# Mutating a minibinder against an RNA polymerase alpha C-terminal domain protein

The surface this binder covers is a mostly helical patch of leucines, isoleucines and aromatic rings, with acidic side chains and arginines alongside. It belongs to an RNA polymerase alpha subunit C-terminal domain-containing protein from Candidatus Ryanbacteria, and the sequence shown may be just one domain of that protein.

Target sequence: MSYEKYILRLILEIPLSEFDGDMRMPTRLETSMRVANVHTLREIFTQYQNQAALLSATQVGKKTVRDFVAILMELEKRHGVRFDWLEHPKT

Starting binder, 67 residues: METERERQLRELRERVLAWMRAQGKVSFADIPWEFRGDLIGVSDEEEKQVVVTFWRALQEHERERAQ

Predicted structure:
């Protein structure tokens, strides 16, 4: 397993509640996921295959999804990982 | 009263945070995972405790740098 994939696997298992400061998950997302018994990024990506599916979650609207995507993109930048759940431009 | 496991995790946090302070800007991938010694890989829960310990230290370091 590559080091990048190892680091990604670790990040995917960090409880959503452990993201803090400027990386804190949107409050509506945290509330919705707690009700659904979803506690990690891996669980979000497993239960909601894409952004459209996530919009179907209770209390999750377009702004919440947009804010979540922005956090994921910043995590990619800071930590050198790529989330398959995010659609990236082809190189 | 602090358990042995709790003491090990607290000391781990102290070591990794001290290392981060000496480095400056640090990503999660930059952390010398050798700091964990034998604290990770015994069970999923024990691995998670170590990962969260490193994650919390990183976020504390980031807050300090932003001050």
């Amino acid at each position: 397993m590559s080091y990048e994939k190892y680091i990604l696997r670790l990040i995917l298992e960090i409880p959503l509640s452990e993201f803090d400061g400027d990386m804190r998950m949107p409050t509506r997302l945290e509330t919705s996921m707690r009700v659904a018994n979803v506690h990690t990024l891996r669980e979000i990506f497993t239960q909601y295959q894409n952004q459209a599916a996530l919009l179907s979650a209770t209390q999750v609207g377009k702004k919440t999804v947009r804010d979540f995507v922005a956090i994921l993109m910043e995590l990619e930048k800071r930590h050198g990982v790529r989330f398959d759940w995010l659609e990236h431009p082809k190189t | 009263m602090e358990t042995e496991r709790e003491r090990q995790l607290r000391e781990l946090r102290e070591r990794v945070l001290a290392w981060m302070r000496a480095q400056g800007k640090v990503s999660f991938a930059d952390i010398p995972w050798e700091f964990r010694g034998d604290l990770i890989g015994v069970s999923d829960e024990e691995e998670k405790q170590v990962v969260v310990t490193f994650w919390r230290a990183l976020q504390e370091h980031e807050r300090e740098r932003a001050q």

The binder meets the target with its second and third helices. Each variant mutates the running best, initially the starting binder, and is compared with it. All structures and binding effects described here are computed, not measured.

## F28Y/E47D/L58A

The variant F28Y/E47D/L58A is strongly disfavored by the calculation. Binder F28 originally rests against target L10, I11 and H79, while binder E47 and L58 only graze the surface. A tyrosine hydroxyl may be awkward in that largely nonpolar site, but no reliable pose emerges, and the three mutations cannot be separated.

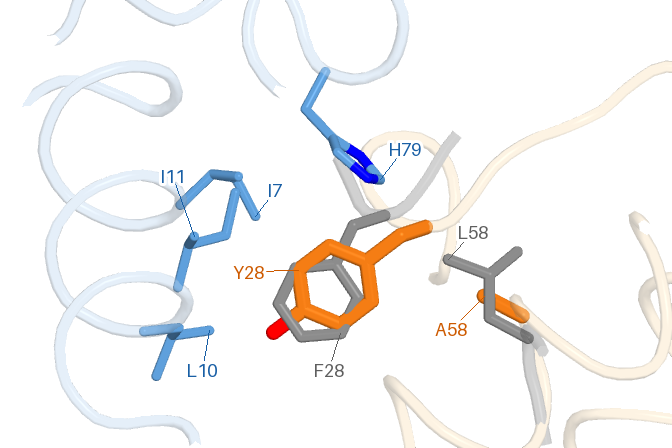
F28Y and L58A near target I7, L10, I11 and H79, with old side chains gray, new ones orange and target residues blue. In every panel, a dashed line is a polar contact in that particular model; the text goes by what most predictions agree on, which may be fewer bonds.

## A29Y/R56N/Q59M

Predicted affinity is much lower with A29Y/R56N/Q59M. In the running best, binder A29 lies against target I7, binder R56 forms a salt bridge with target E18, and binder Q59 hydrogen-bonds to the backbone of target E18 and D20. Crowding by tyrosine and lost polar contacts could both matter, though the variant cannot be placed with confidence.

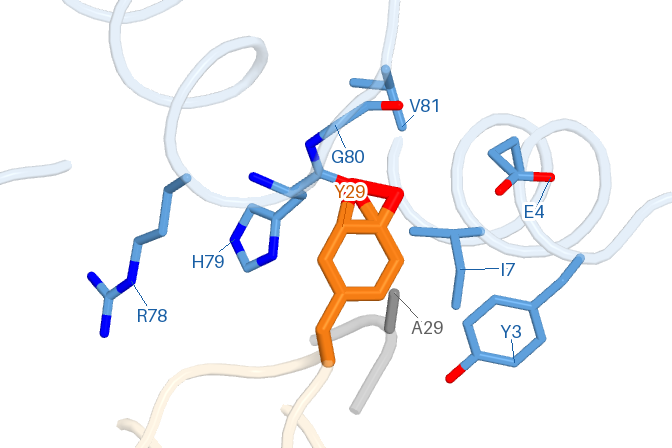
A29Y among target residues including Y3, I7 and H79.

## K48P

K48P alone is predicted to destabilize the complex greatly. The lysine only brushes target E13, so there is little contact to lose, yet no dependable pose remains. Proline lacks the backbone NH that a helix uses for hydrogen bonding, which suggests damage to binder helix 3.

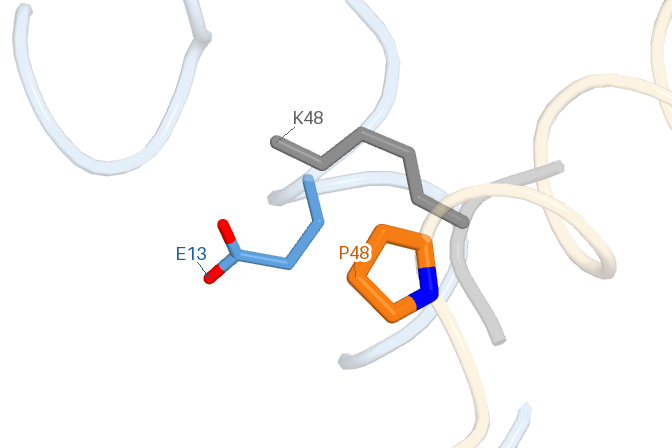
K48P beside target E13.

## F28P

The F28P variant is a far poorer predicted binder. It removes the ring that meets target L10, I11 and H79, at a residue that also makes a backbone hydrogen bond to that histidine. The new arrangement is uncertain, but lost packing and a distorted helix 2 are both plausible causes.

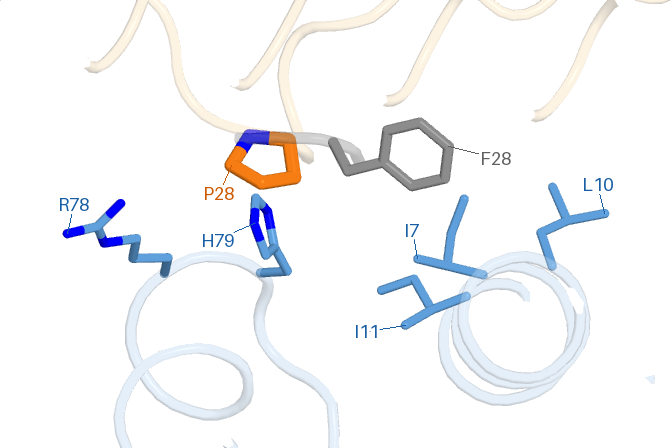
F28P laid onto the earlier pose, near target L10, I11 and H79.

## F28E/I31V/Q59F

Together, F28E/I31V/Q59F are computed to be highly unfavorable. Glutamate brings charge to the position facing target L10 and I11, valine shortens a side chain that skims target Y3, and phenylalanine cannot reproduce glutamine's hydrogen bonds to the target backbone. Any of these may contribute, and there is no trustworthy pose to inspect.

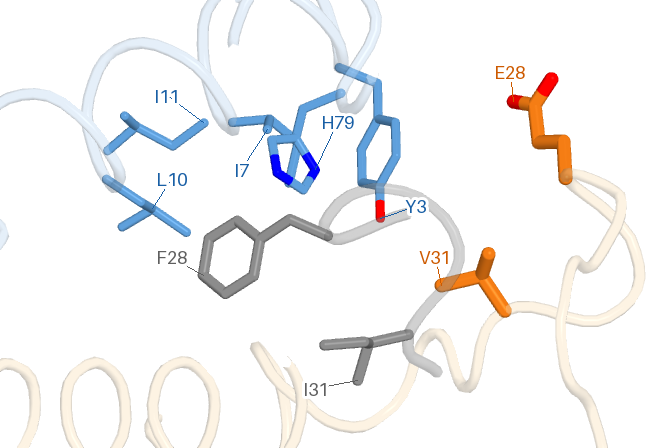
F28E and I31V superimposed on the earlier pose, with target Y3, I7, L10, I11 and H79.

## M20A

With M20A, predicted affinity is far lower. Neither residue at this helix 1 position keeps contact with the target. Elsewhere, binder W33 leaves target L10, while binder S27 and F28 gain contact with target H79 and I7, respectively. The methionine may support the binder's own fold, since the contacts do not explain so large a loss.

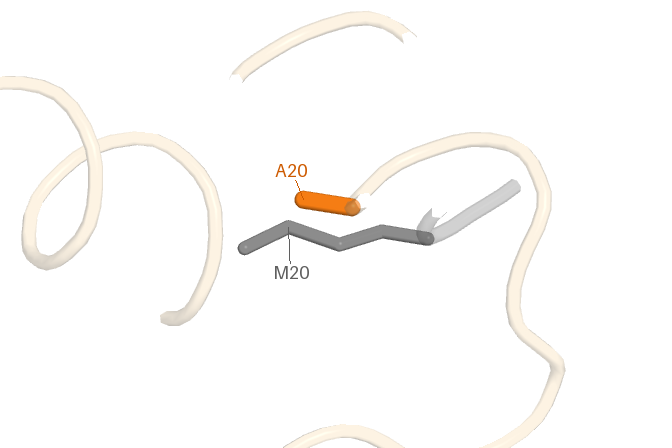
M20A with the old binder laid onto the new pose and no target residue near enough to draw.

## A29L/V51Y/R56K

The calculation heavily disfavors A29L/V51Y/R56K. Binder A29 fits against target I7, and binder V51 against target L10 and I14, so enlarging both may hold the helices off the surface. Lysine keeps the positive charge that pairs with target E18 but has less reach. These remain guesses, as the variant finds no convincing pose.

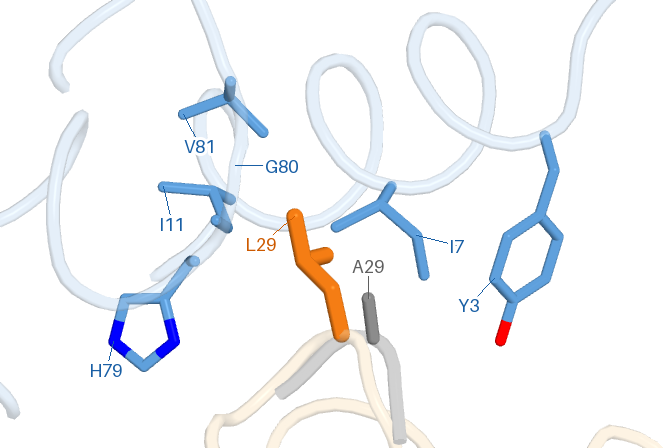
A29L placed on the earlier pose, near target Y3, I7, I11 and H79.

## M20K/W33R/Q59K

M20K/W33R/Q59K makes a much poorer predicted binder. Locally it looks attractive: binder K59 keeps a hydrogen bond to the backbone of target E18 and adds salt bridges to target E18 and D20. Binder position 33 trades target L10 for Y3. Binder K20 stays off the interface, but given M20A, losing the methionine is a reasonable suspect.

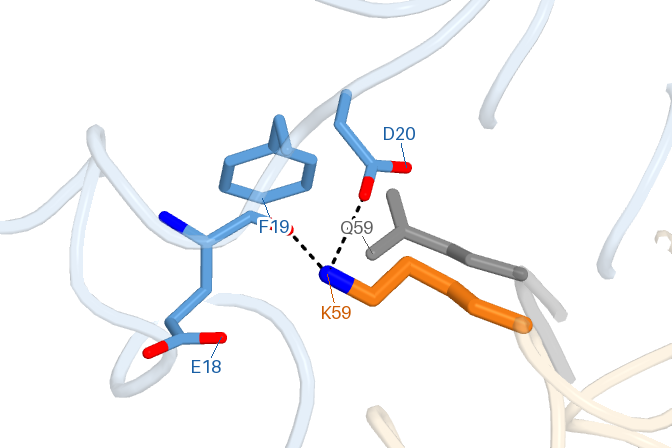
Q59K with target E18, F19 and D20.

## I31V

On its own, I31V is computed to be very unfavorable. Both side chains only skim target Y3, although binder W33 loses its contact with target L10. Removing a single carbon may alter how helix 2 sits, but the size of the effect is unexplained.

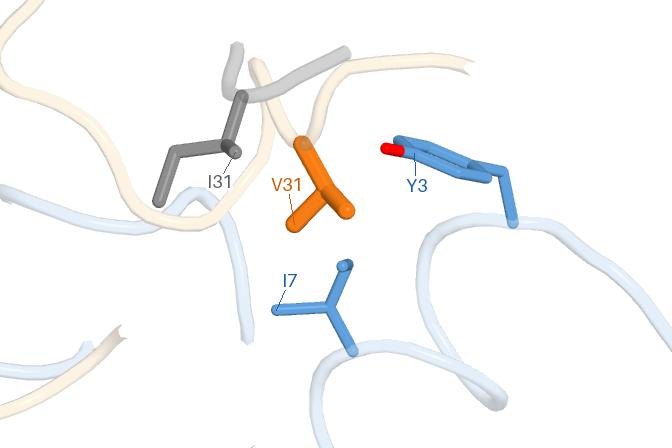
I31V near target Y3 and I7.

## W33F/V51D/R56M

W33F/V51D/R56M is predicted to destabilize the complex severely. It shrinks the ring on target L10, puts an acid where valine meets target L10 and I14, and removes the charge paired with target E18. Burying aspartate against hydrocarbon is usually costly, but the pose is unresolved and the blame may be shared.

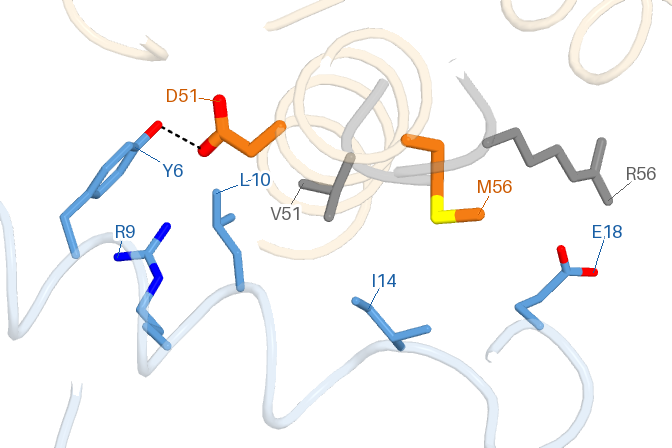
V51D and R56M with target residues including L10, I14 and E18.

## W55M

Predicted affinity is sharply lower for W55M. The tryptophan nestles among target I11, I14, E18, F19, L75 and H79 and hydrogen-bonds to the backbone of that glutamate. Methionine offers neither the broad ring nor its NH donor, which probably explains why no well-defined complex is predicted.

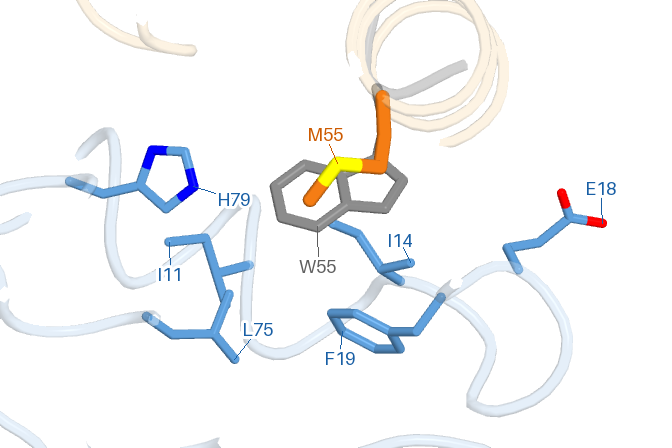
W55M amid target I11, I14, E18, F19, L75 and H79.

## R56Q

The single mutation R56Q is strongly disfavored by the calculation. Glutamine still touches and hydrogen-bonds to target E18, but the salt bridge is gone. Binder V51 also loses target I14, while binder A29 gains packing against target Y3. A neutral hydrogen bond seems a poor substitute for the charge pair.

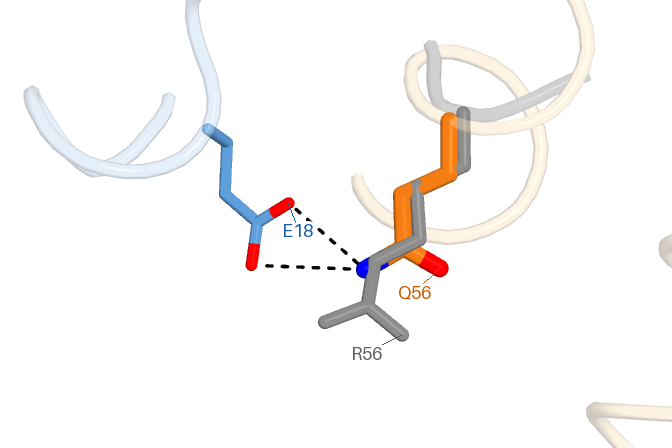
R56Q beside target E18.

## E62W

E62W yields a far poorer predicted binder. The glutamate's salt bridge to target R78 gives way to a ring lying against that arginine. Binder F28 and R36 gain contacts with target I7 and Y3, respectively, and binder W33 loses target L10. The added contacts apparently cannot make up for the lost ones.

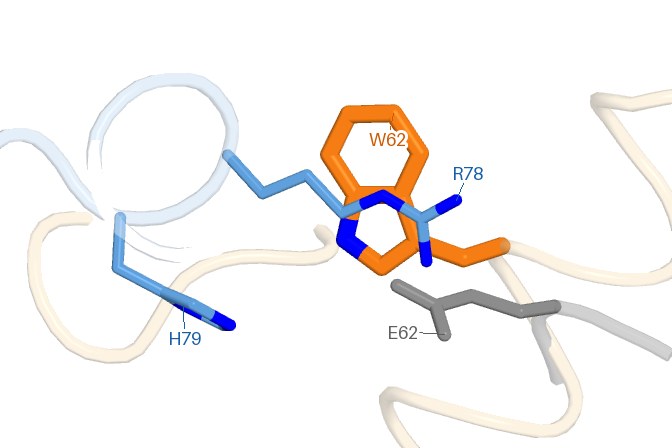
E62W with target R78 and H79.

## W33R/F54L/Q59L

W33R/F54L/Q59L is favored by the calculation and becomes the running best. Where the tryptophan touches target L10, binder R33 instead lies against target Y3 and makes a backbone hydrogen bond to it. Binder F28 and P32 gain packing with target I7, and binder E47 with target L10. Binder L59 gives up glutamine's hydrogen bonds, and position 54 has no lasting target contact before or after.

A better-seated helix 2 may explain the gain, but no mutation earns the credit alone. W33R also appears in the disfavored M20K/W33R/Q59K, so its companions matter.

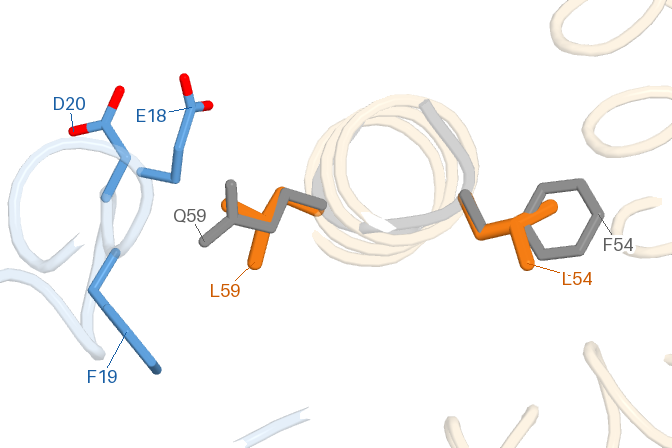
Q59L and F54L, with target E18, F19 and D20.

## P32V

Predicted affinity is higher with P32V, which is carried forward. Valine keeps proline's contacts with target I7 and L10 and also reaches target Y6, while binder R56 adds packing against target E18. In exchange, binder F28 loses target L10 and its hydrogen bond to target H79, and binder L58 parts from that histidine. Valine may fit this nonpolar patch better, or its backbone NH may help helix 2.

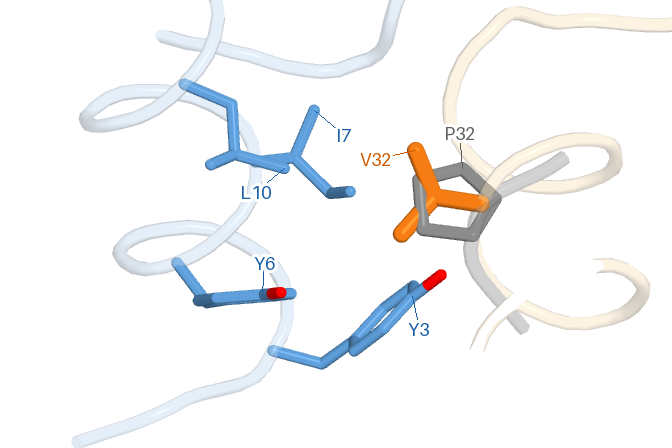
P32V with target Y3, Y6, I7 and L10.

## K25A/I31V/R33F

K25A/I31V/R33F leaves predicted affinity essentially unchanged and is not kept. Binder F33 makes the same kinds of contact with target Y3 as arginine, suggesting that charge is dispensable there. Binder positions 25 and 31 stay off the interface. Binder V32 loses target Y6, while binder F28 recovers target L10 and its hydrogen bond to target H79. The earlier cost of I31V thus seems to depend on context.

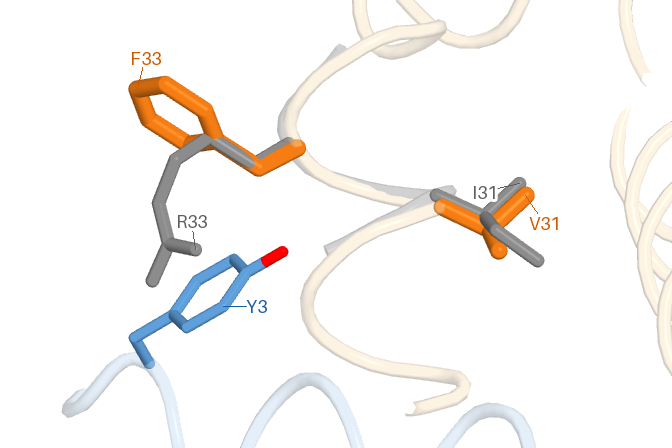
R33F and I31V near target Y3.

## E47D

By itself, E47D is computed to be unfavorable. Glutamate forms a salt bridge with target R9 and leans on target L10, and the shorter aspartate holds neither. Contacts at binder F28 and V32 shift just as in the preceding, neutral variant, so lost reach is the likelier cause.

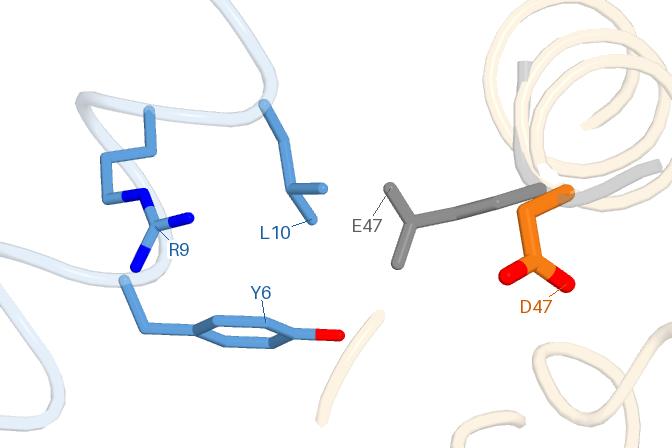
E47D with target Y6, R9 and L10.

## V32K/L59H/R63H

V32K/L59H/R63H is predicted to destabilize the complex greatly. Lysine puts a charge where valine meets target Y6, I7 and L10. The histidines replace binder L59, which rests on target D20, and binder R63, which only grazes it. Charge on the nonpolar patch is a plausible problem, but it is not tested alone and no reliable pose results.

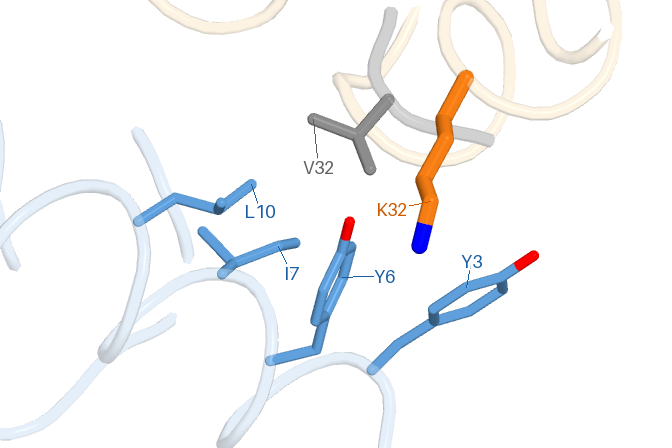
V32K near target Y3, Y6, I7 and L10.

## What this target wants from a binder

The best design overall carries P32V/W33R/F54L/Q59L. It is a better predicted binder than the start, with a confidently modelled interface.

Final binder: METERERQLRELRERVLAWMRAQGKVSFADIVREFRGDLIGVSDEEEKQVVVTLWRALLEHERERAQ

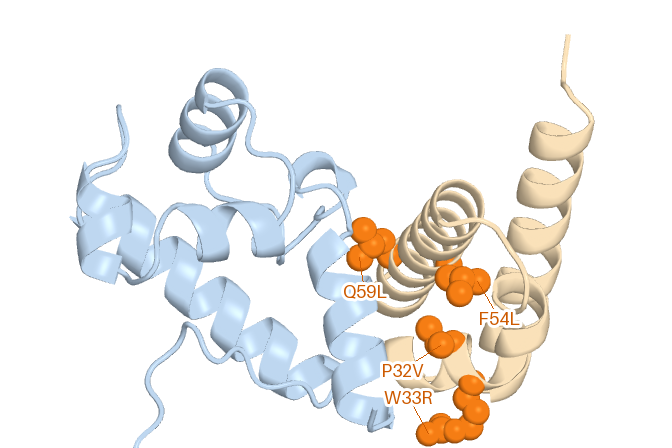
The final complex, with the target pale blue, the binder pale orange and side chains that differ from the start as orange spheres.

On binder helix 3, the predictions favor tryptophan at 55, set among target I14, F19, L75 and H79. Around it they favor charged side chains long enough to reach their partners: binder E47 for target R9, binder R56 for target E18, and binder E62 for target R78. Compact valines at binder 51 and 52 cover target L10, I14, P15 and E18, though neither is tested alone, and leucine is acceptable at binder 59.

On helix 2, the predictions favor nonpolar cover for target Y6, I7, L10 and I11, supplied by phenylalanine at binder 28, valine at 32 and, less certainly, a small residue at 29. Either arginine or phenylalanine at binder 33 appears able to lie against target Y3.

The calculations argue against proline at binder 28 or 48, against removing the salt bridges at 47, 56 or 62 and, from combined mutations only, against charge at 28, 32 or 51. They also favor keeping binder M20, which matters even without a steady contact with the target.